# Shaping a helical minibinder against an Arf-GAP domain protein

The starting design is a 71-residue minibinder whose two helices, joined by a loop, lie against an Arf-GAP domain-containing protein from Euteleostomi. Nothing here has been tested in an assay: the structures and all effects on binding are a model's predictions.

Target sequence: MATDQENNKQRMIKLLERPGNGSCVDCGAADPEWASYTLGVFVCQSCSGLHRNISQISKVKSVLLDPWSDAEVEFMASNGNNAAKAKYEQKVPVFYYRPTHTDCQLLREQWIRARYERKEFPFSLSLSSHPSVLLNAPAFHTQRIMDFLRMNS

Starting binder sequence: SEEDEEEDRAALAEMKRALLELIRKMMANSAAYAEEHGEPPSEEDRLRALRHLAGFAEDPEEKWRRLRARR

Here is the predicted structure of the unmutated complex.
């Protein structure tokens, strides 16, 4: 049992050496040490905290400090950051702004939610949707931010 | 309380600034695209951009609504 956990820790460390896994999938920060074992991605500590805001979709833990089961290691081995980019970023308009590790948490969280929760990029956009937000943005945004703050108090 | 109201206003201002910054950056990128390619971004891409901005505005409200519903 302890030998199996040490073996799996070494397998996870080796996965970090694969192409694409050396940078946070979301913000590009070097040498990520956290992983989402439900999305199959490696992320920096800051972005791992943002993934916890969508915990119904992304469950994260430390590559080095948390235990890893055989099934979790196999899942990560079958996925990784390059596979996730191929899955979740098939159609990102070239004029979109992609946040980096120097951007505020609100912009980075919005990107993470767009990518994984709303799944905005992998396939064609439904044209039946009407984006009312831009028409009502000030009033709509104000009320929703106030409600958001009250829920977190 | 007055402290809660001040915190709410500060958080609103931060959210508003972040949204405006995102809009500004995307508009600058869109203008650069049009200049480079001699045509504006496609209607599909512009609709994706509108949905992207709508999602930003909805995420705090949806999270707040879900948390309140669990009370």

Both binder helices meet a target loop bearing the aromatic residues Phe95, Tyr96 and Tyr97. Helix 1 also rests on the target's Leu106 and Leu107, while helix 2 reaches its Gln110, Arg113 and Glu120.

Each variant adds one mutation to the template, the best design up to that point. The mutated residue is always the binder's, and the residues it touches are the target's.

## The aromatic loop and the edge of helix 2

The first variant has alanine in place of Ser30, a helix 1 residue resting on Phe95. Relative to the template, it is predicted to be an equivalent binder and is not kept. The binder shifts, but alanine still meets Phe95, suggesting that this contact needs no hydroxyl.

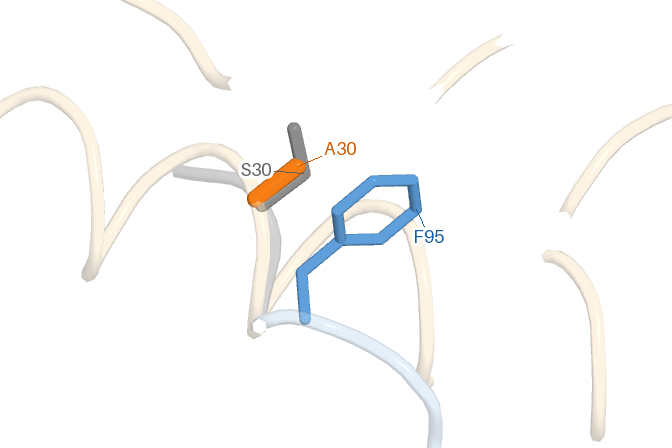
Alanine in place of Ser30 by target Phe95, with the old binder laid onto the new pose (old side chain gray, new orange, target residues blue). The close-ups each come from a single predicted structure, whose polar contacts are dashed; a bond that most other predictions lack is treated as absent in the text.

Next comes isoleucine in place of Gly55, which only grazes Arg118 from helix 2. Predicted binding appears unaffected, and the template stands. Isoleucine packs against Arg118 in a shifted pose, but covering this flexible, charged side chain seems to earn little.

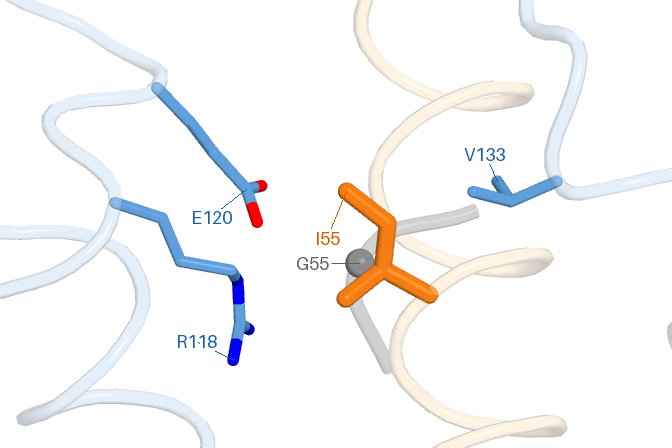
Isoleucine in place of Gly55, with target Arg118, Glu120 and Val133.

Another variant puts asparagine in place of Met26, which lies against Phe95 and Tyr96 from helix 1. In silico, this should raise affinity greatly, and the variant becomes the template. Asparagine stays against Tyr96 and hydrogen-bonds to the backbone of Tyr97. The binder resettles, bringing its His52 onto target Phe121, while the backbones of its Arg48 and Ala49 lose their hydrogen bonds to Tyr96. The likely lesson is that a loop offers backbone groups as well as rings, and a short amide can pair with them as methionine cannot.

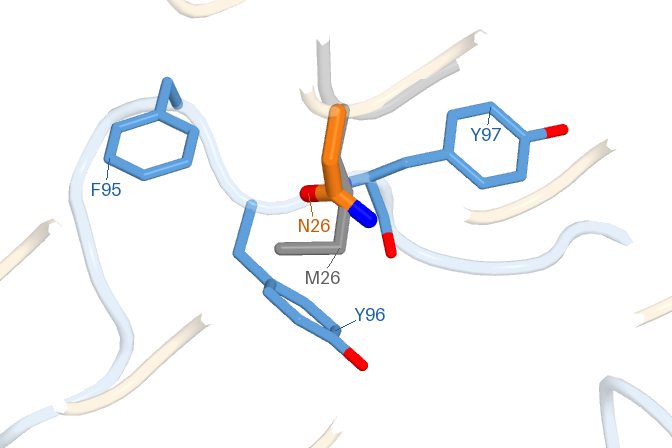
Asparagine in place of Met26 by target Phe95, Tyr96 and Tyr97, with the old binder laid onto the new pose.

On this template, threonine is tried in place of Lys63, whose positive charge on helix 2 lies near that of Arg118. The model suggests that affinity ends up lower than before, so lysine stays. Threonine makes no lasting contact, and binder Ala49 leaves target Tyr96. Removing a repulsion might be expected to help, and the contacts do not clearly explain the loss.

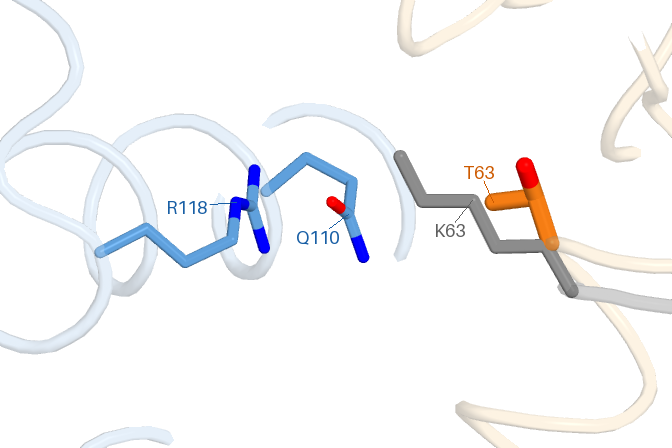
Threonine in place of Lys63, with target Gln110 and Arg118.

## Around Phe95 and Tyr97, and along helix 1

Consider leucine in place of Lys25, a helix 1 residue that both lies along Tyr97 and hydrogen-bonds to it. The mutation is predicted to make a far poorer binder and is dropped. No reliable pose emerges, so any explanation is tentative: lysine offers a nonpolar stem and a polar tip, whereas leucine can supply only packing.

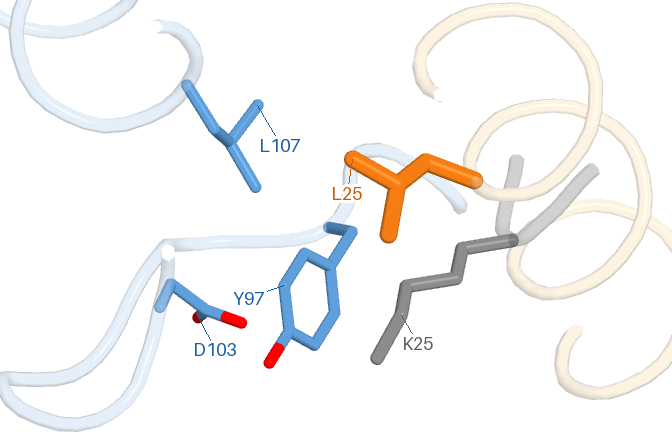
Leucine in place of Lys25, with target Tyr97, Asp103 and Leu107.

On helix 2, valine goes in place of Ala49, which sits against Phe95 and Tyr96. Binding appears unchanged in the model, and alanine remains. Valine holds Phe95 but not Tyr96, while binder Leu12 and Met15 pick up target Phe148. These changes may offset one another.

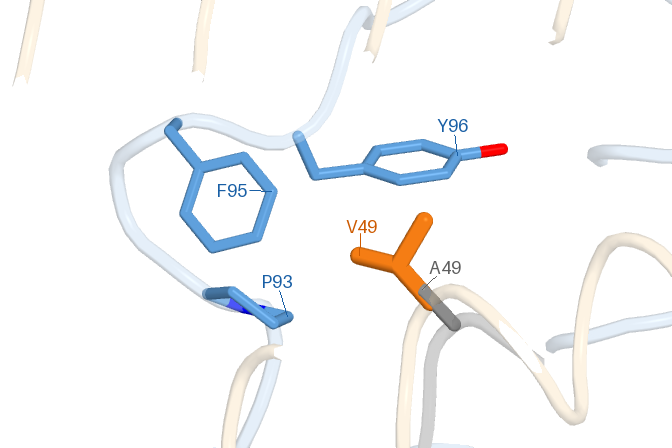
Valine in place of Ala49, with target Pro93, Phe95 and Tyr96.

The next mutation is isoleucine in place of Lys16, which reaches from helix 1 to Phe148 and Asn152. In silico, it should lower affinity, and it is set aside. Isoleucine touches Leu149 instead, and binder Glu14 comes off target Leu106. A long chain with a polar end may better suit this spot, where a hydrophobic target helix gives way to a loop.

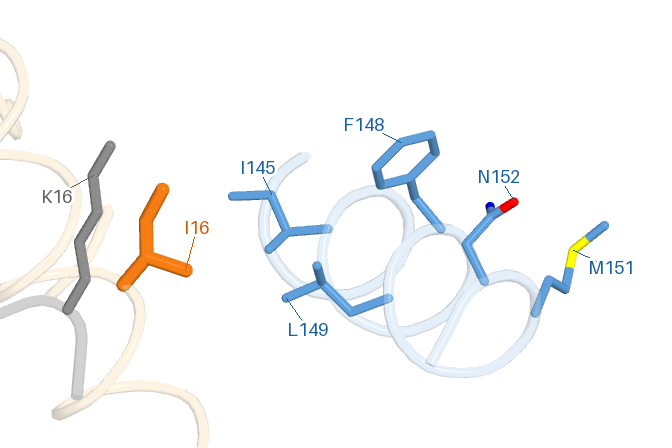
Isoleucine in place of Lys16, with target Ile145, Phe148, Leu149, Met151 and Asn152.

In the binder's connecting loop, methionine is tried in place of Pro41, which rests on Phe95. The model puts affinity far lower than before, and proline is retained. The variant cannot be placed on the target with confidence. Proline's ring may both stiffen the loop and present a compact surface to Phe95, roles that a flexible chain would fill poorly.

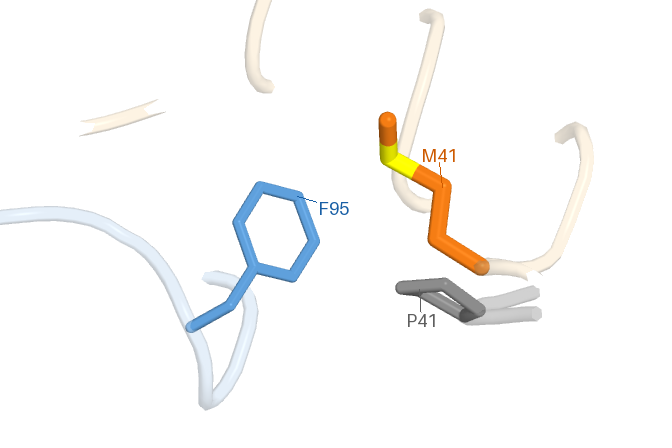
Methionine in place of Pro41, with target Phe95.

Glutamine in place of Asn29 lengthens a helix 1 side chain that packs on Phe95 and hydrogen-bonds to its backbone. Relative to the template, the predicted result is a poorer binder, which is not kept. Glutamine preserves both interactions and also touches Tyr97, so contacts alone do not account for the decline. Its extra flexibility may make the same bond costlier to form.

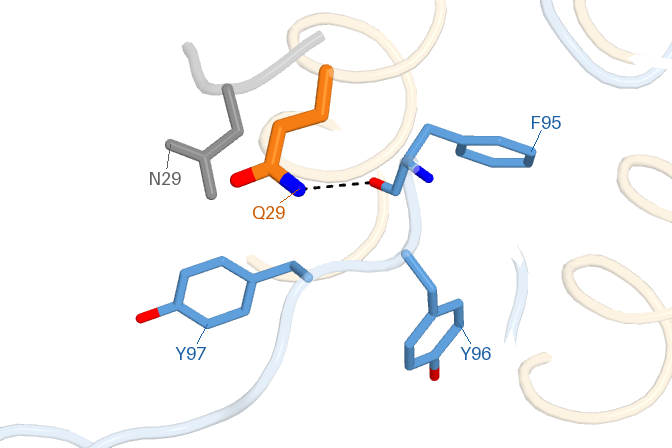
Glutamine in place of Asn29, with target Phe95, Tyr96 and Tyr97.

## The face around Leu106 and Leu107

Here methionine goes in place of Phe56, which leans on Gln110 from helix 2. Modelled binding appears unaffected, leaving the template as it is. Methionine keeps Gln110 and adds Leu107, so an aromatic ring seems unnecessary for this contact.

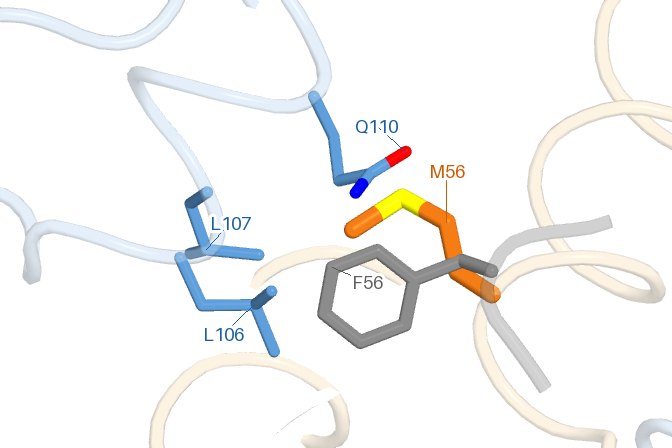
Methionine in place of Phe56, with target Leu106, Leu107 and Gln110.

Tyrosine in place of Leu22 enlarges a helix 1 residue that contacts Tyr97 and Leu107. The calculation indicates that this should lower affinity, and leucine stays. Tyrosine retains both partners and reaches Tyr96 and Pro99 as well. Touching more residues need not mean fitting better: the rigid, polar-tipped ring may sit less comfortably here than leucine.

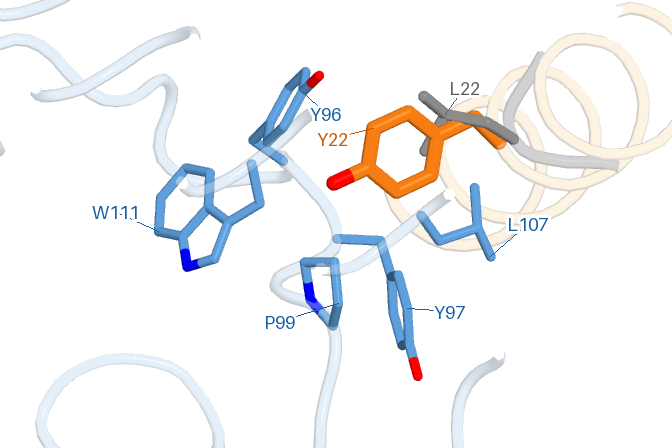
Tyrosine in place of Leu22, with target Tyr96, Tyr97, Pro99, Leu107 and Trp111.

Earlier on the same helix, phenylalanine is put in place of Glu14, which lies against Leu106. The model suggests that this leaves affinity lower, so it is not adopted. The ring contacts Cys104 and Leu106, and binder Phe56 also gains Leu106. The added packing does not explain the result, though the position may be exposed enough to favor a charged residue.

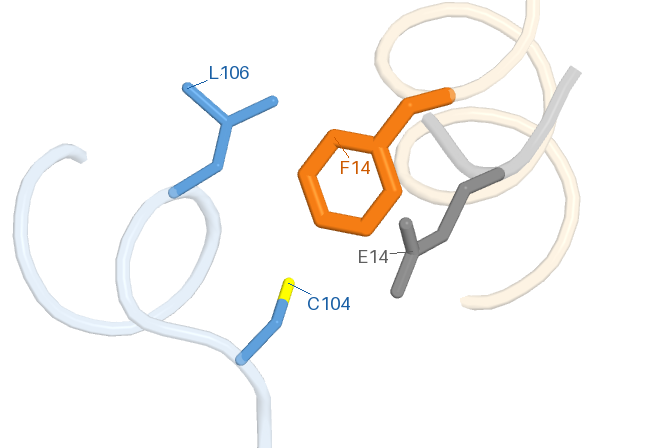
Phenylalanine in place of Glu14, with target Cys104 and Leu106.

## Along the length of helix 1

Glycine in place of Asn29 removes the side chain that packs on Phe95 and bonds to its backbone. This is predicted to make a much poorer binder, and asparagine remains. The hydrogen bond disappears, leaving only a glancing contact, and glycine may also loosen the helix. Together with the glutamine variant, this suggests that both the amide and its reach matter.

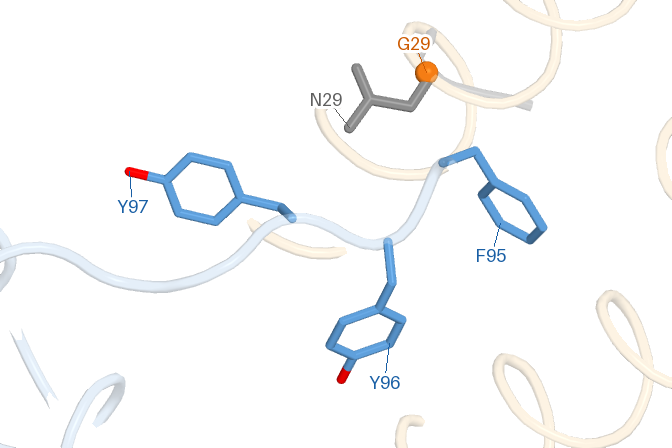
Glycine in place of Asn29, with target Phe95, Tyr96 and Tyr97.

Tyrosine is then tried in place of Lys16, the neighbor of Phe148 and Asn152. In its presence, predicted binding appears diminished, and the template stands. Tyrosine covers Ile145, Phe148 and Leu149, but the pose shifts, taking binder Glu14 off target Leu106 and binder Ala18 off target Leu107. Like isoleucine, it gives up Asn152 and seems to gain hydrophobic contact here at the expense of the patch around Leu106.

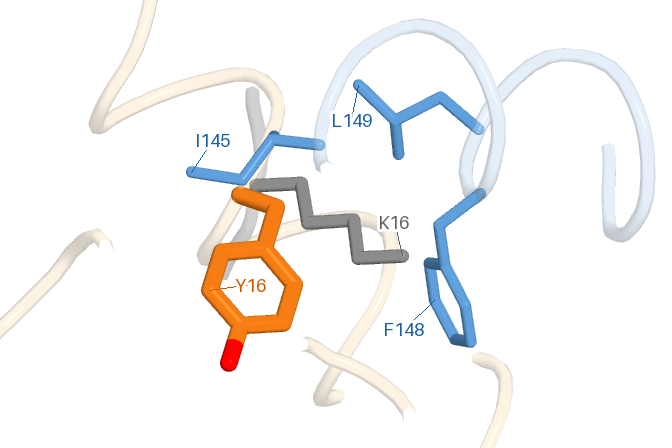
Tyrosine in place of Lys16 by target Ile145, Phe148 and Leu149, with the old binder laid onto the new pose.

The following variant has glutamine in place of Ala18, whose methyl group meets Leu107. In silico, this should lower affinity sharply, and it is discarded. Glutamine touches Cys104 instead of Leu107, and binder Glu14 again loses target Leu106. Helix 1 probably passes too close to these leucines to accommodate a long polar side chain.

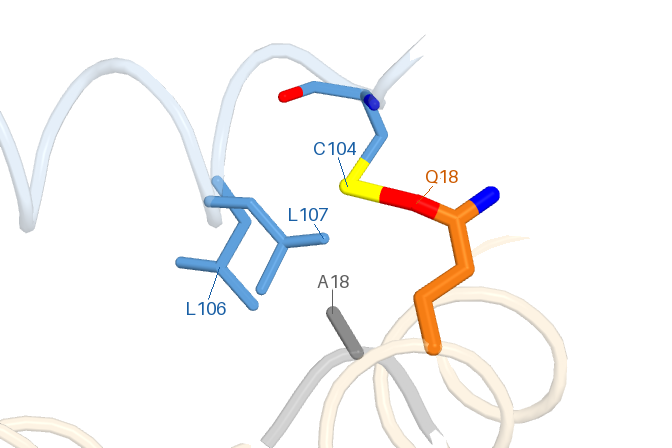
Glutamine in place of Ala18, with target Cys104, Leu106 and Leu107.

## The contact face of helix 2

Serine in place of His52 shrinks a residue that hydrogen-bonds to Tyr96 and Glu120 and also packs against Ala114 and Phe121. The model suggests that affinity is higher than before, and this variant becomes the template. Serine keeps both hydrogen bonds, with its packing now confined to Tyr96, and binder Asp45 gains a bond to the backbone of target Val94. A small hydroxyl apparently satisfies the same polar partners with less crowding.

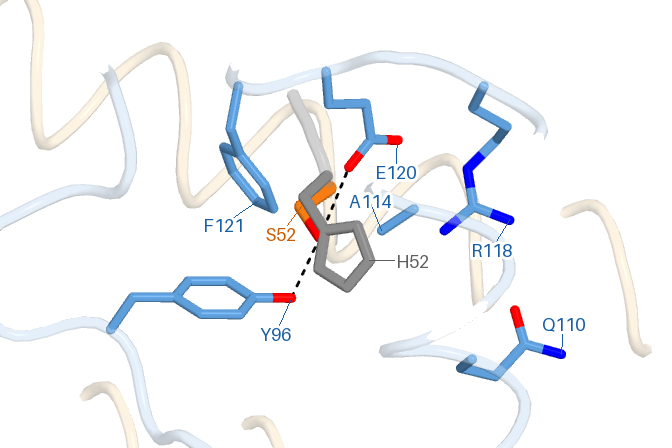
Serine in place of His52, with target Tyr96, Gln110, Ala114, Arg118, Glu120 and Phe121.

With Asn26 and Ser52 carried forward, leucine is tried in place of Pro60, which has no persistent contact with the target. The mutation is predicted to make a far better binder and joins the template. Leucine packs on Phe148, and binder Leu12 settles against target Phe148, Asn152 and Ser153. The two leucines probably form a hydrophobic cluster around the ring. Removing proline, which lacks a backbone amide hydrogen, may also steady helix 2.

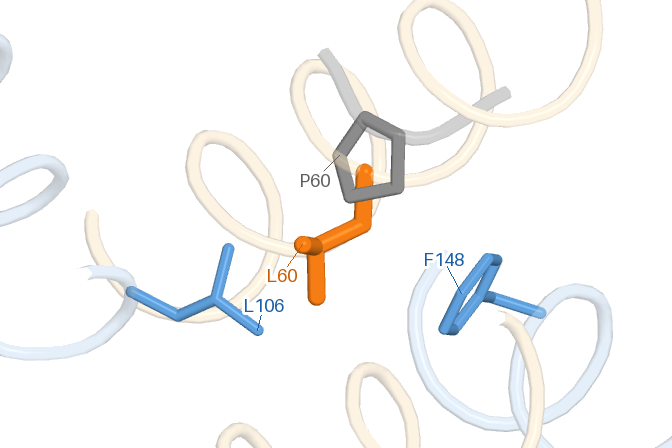
Leucine in place of Pro60, with target Leu106 and Phe148.

Near the start of helix 2, glutamate goes in place of Leu47, which rests on Pro138. Computed binding appears unaffected, so leucine is left in place. Glutamate only brushes Pro138, suggesting that this contact contributes little.

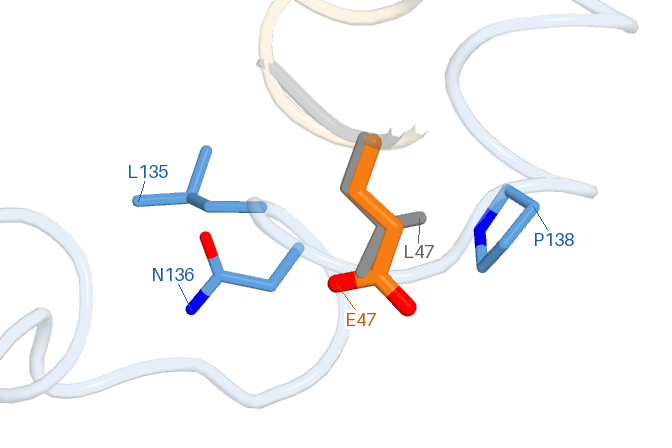
Glutamate in place of Leu47, with target Leu135, Asn136 and Pro138.

Serine in place of Phe56 removes a ring that now lies against Leu106 and Gln110. In silico, this should not appreciably alter affinity, and the template is retained. Serine loses Leu106 but hydrogen-bonds to Gln110 and Arg118. Taken with the methionine variant, this suggests that the site accepts either packing or polar bonding.

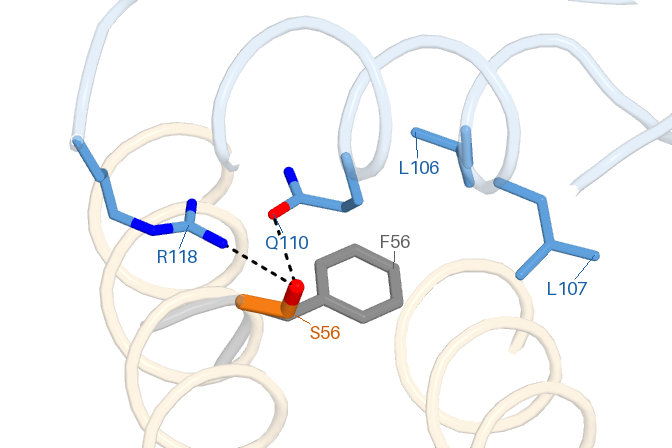
Serine in place of Phe56, with target Leu106, Leu107, Gln110 and Arg118.

## The resulting design and the target's preferences

The best design has asparagine in place of Met26, serine in place of His52 and leucine in place of Pro60. It is predicted to bind far better than the starting design, with a confidently modelled interface.

Final binder sequence: SEEDEEEDRAALAEMKRALLELIRKNMANSAAYAEEHGEPPSEEDRLRALRSLAGFAEDLEEKWRRLRARR

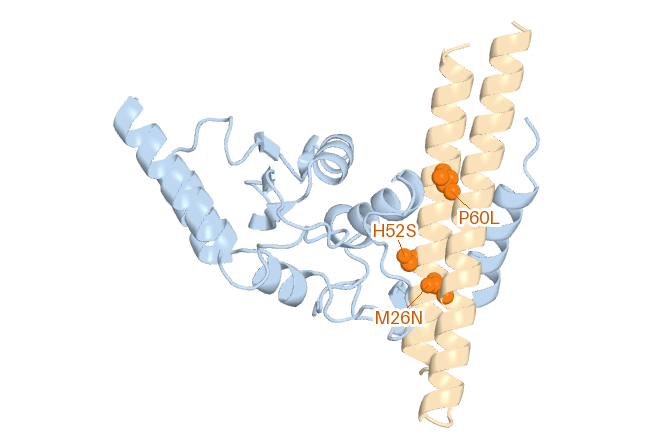
The final complex, with the target pale blue, the binder pale orange and the side chains that differ from the start as orange spheres.

At the target's aromatic loop, the predictions favor polar groups with the right reach. Short amides at binder positions 26 and 29 bond to the backbone of target Tyr97 and Phe95, and a small hydroxyl at position 52 links target Tyr96 and Glu120. Binder Lys25 and Pro41 flank these contacts and appear important, although each is tested with only one replacement.

On the hydrophobic surfaces, the predictions favor leucine at binder position 60 against target Phe148, and compact Ala18 and Leu22 facing the target helix that carries Leu106 and Leu107. Binder positions 30, 47, 49, 55 and 56 tolerate the replacements tried, without predicted gain.

The changes to avoid, on these predictions, are enlarging binder Ala18 or Leu22, lengthening or removing the side chain of Asn29, and exchanging Pro41 for a flexible residue. Replacing the binder's charged Glu14, Lys16 or Lys25 with a hydrophobic residue, or its Lys63 with threonine, is also disfavored. Well-placed hydrogen bonds at the loop and nonpolar packing at target Phe148 appear to count for more than added bulk.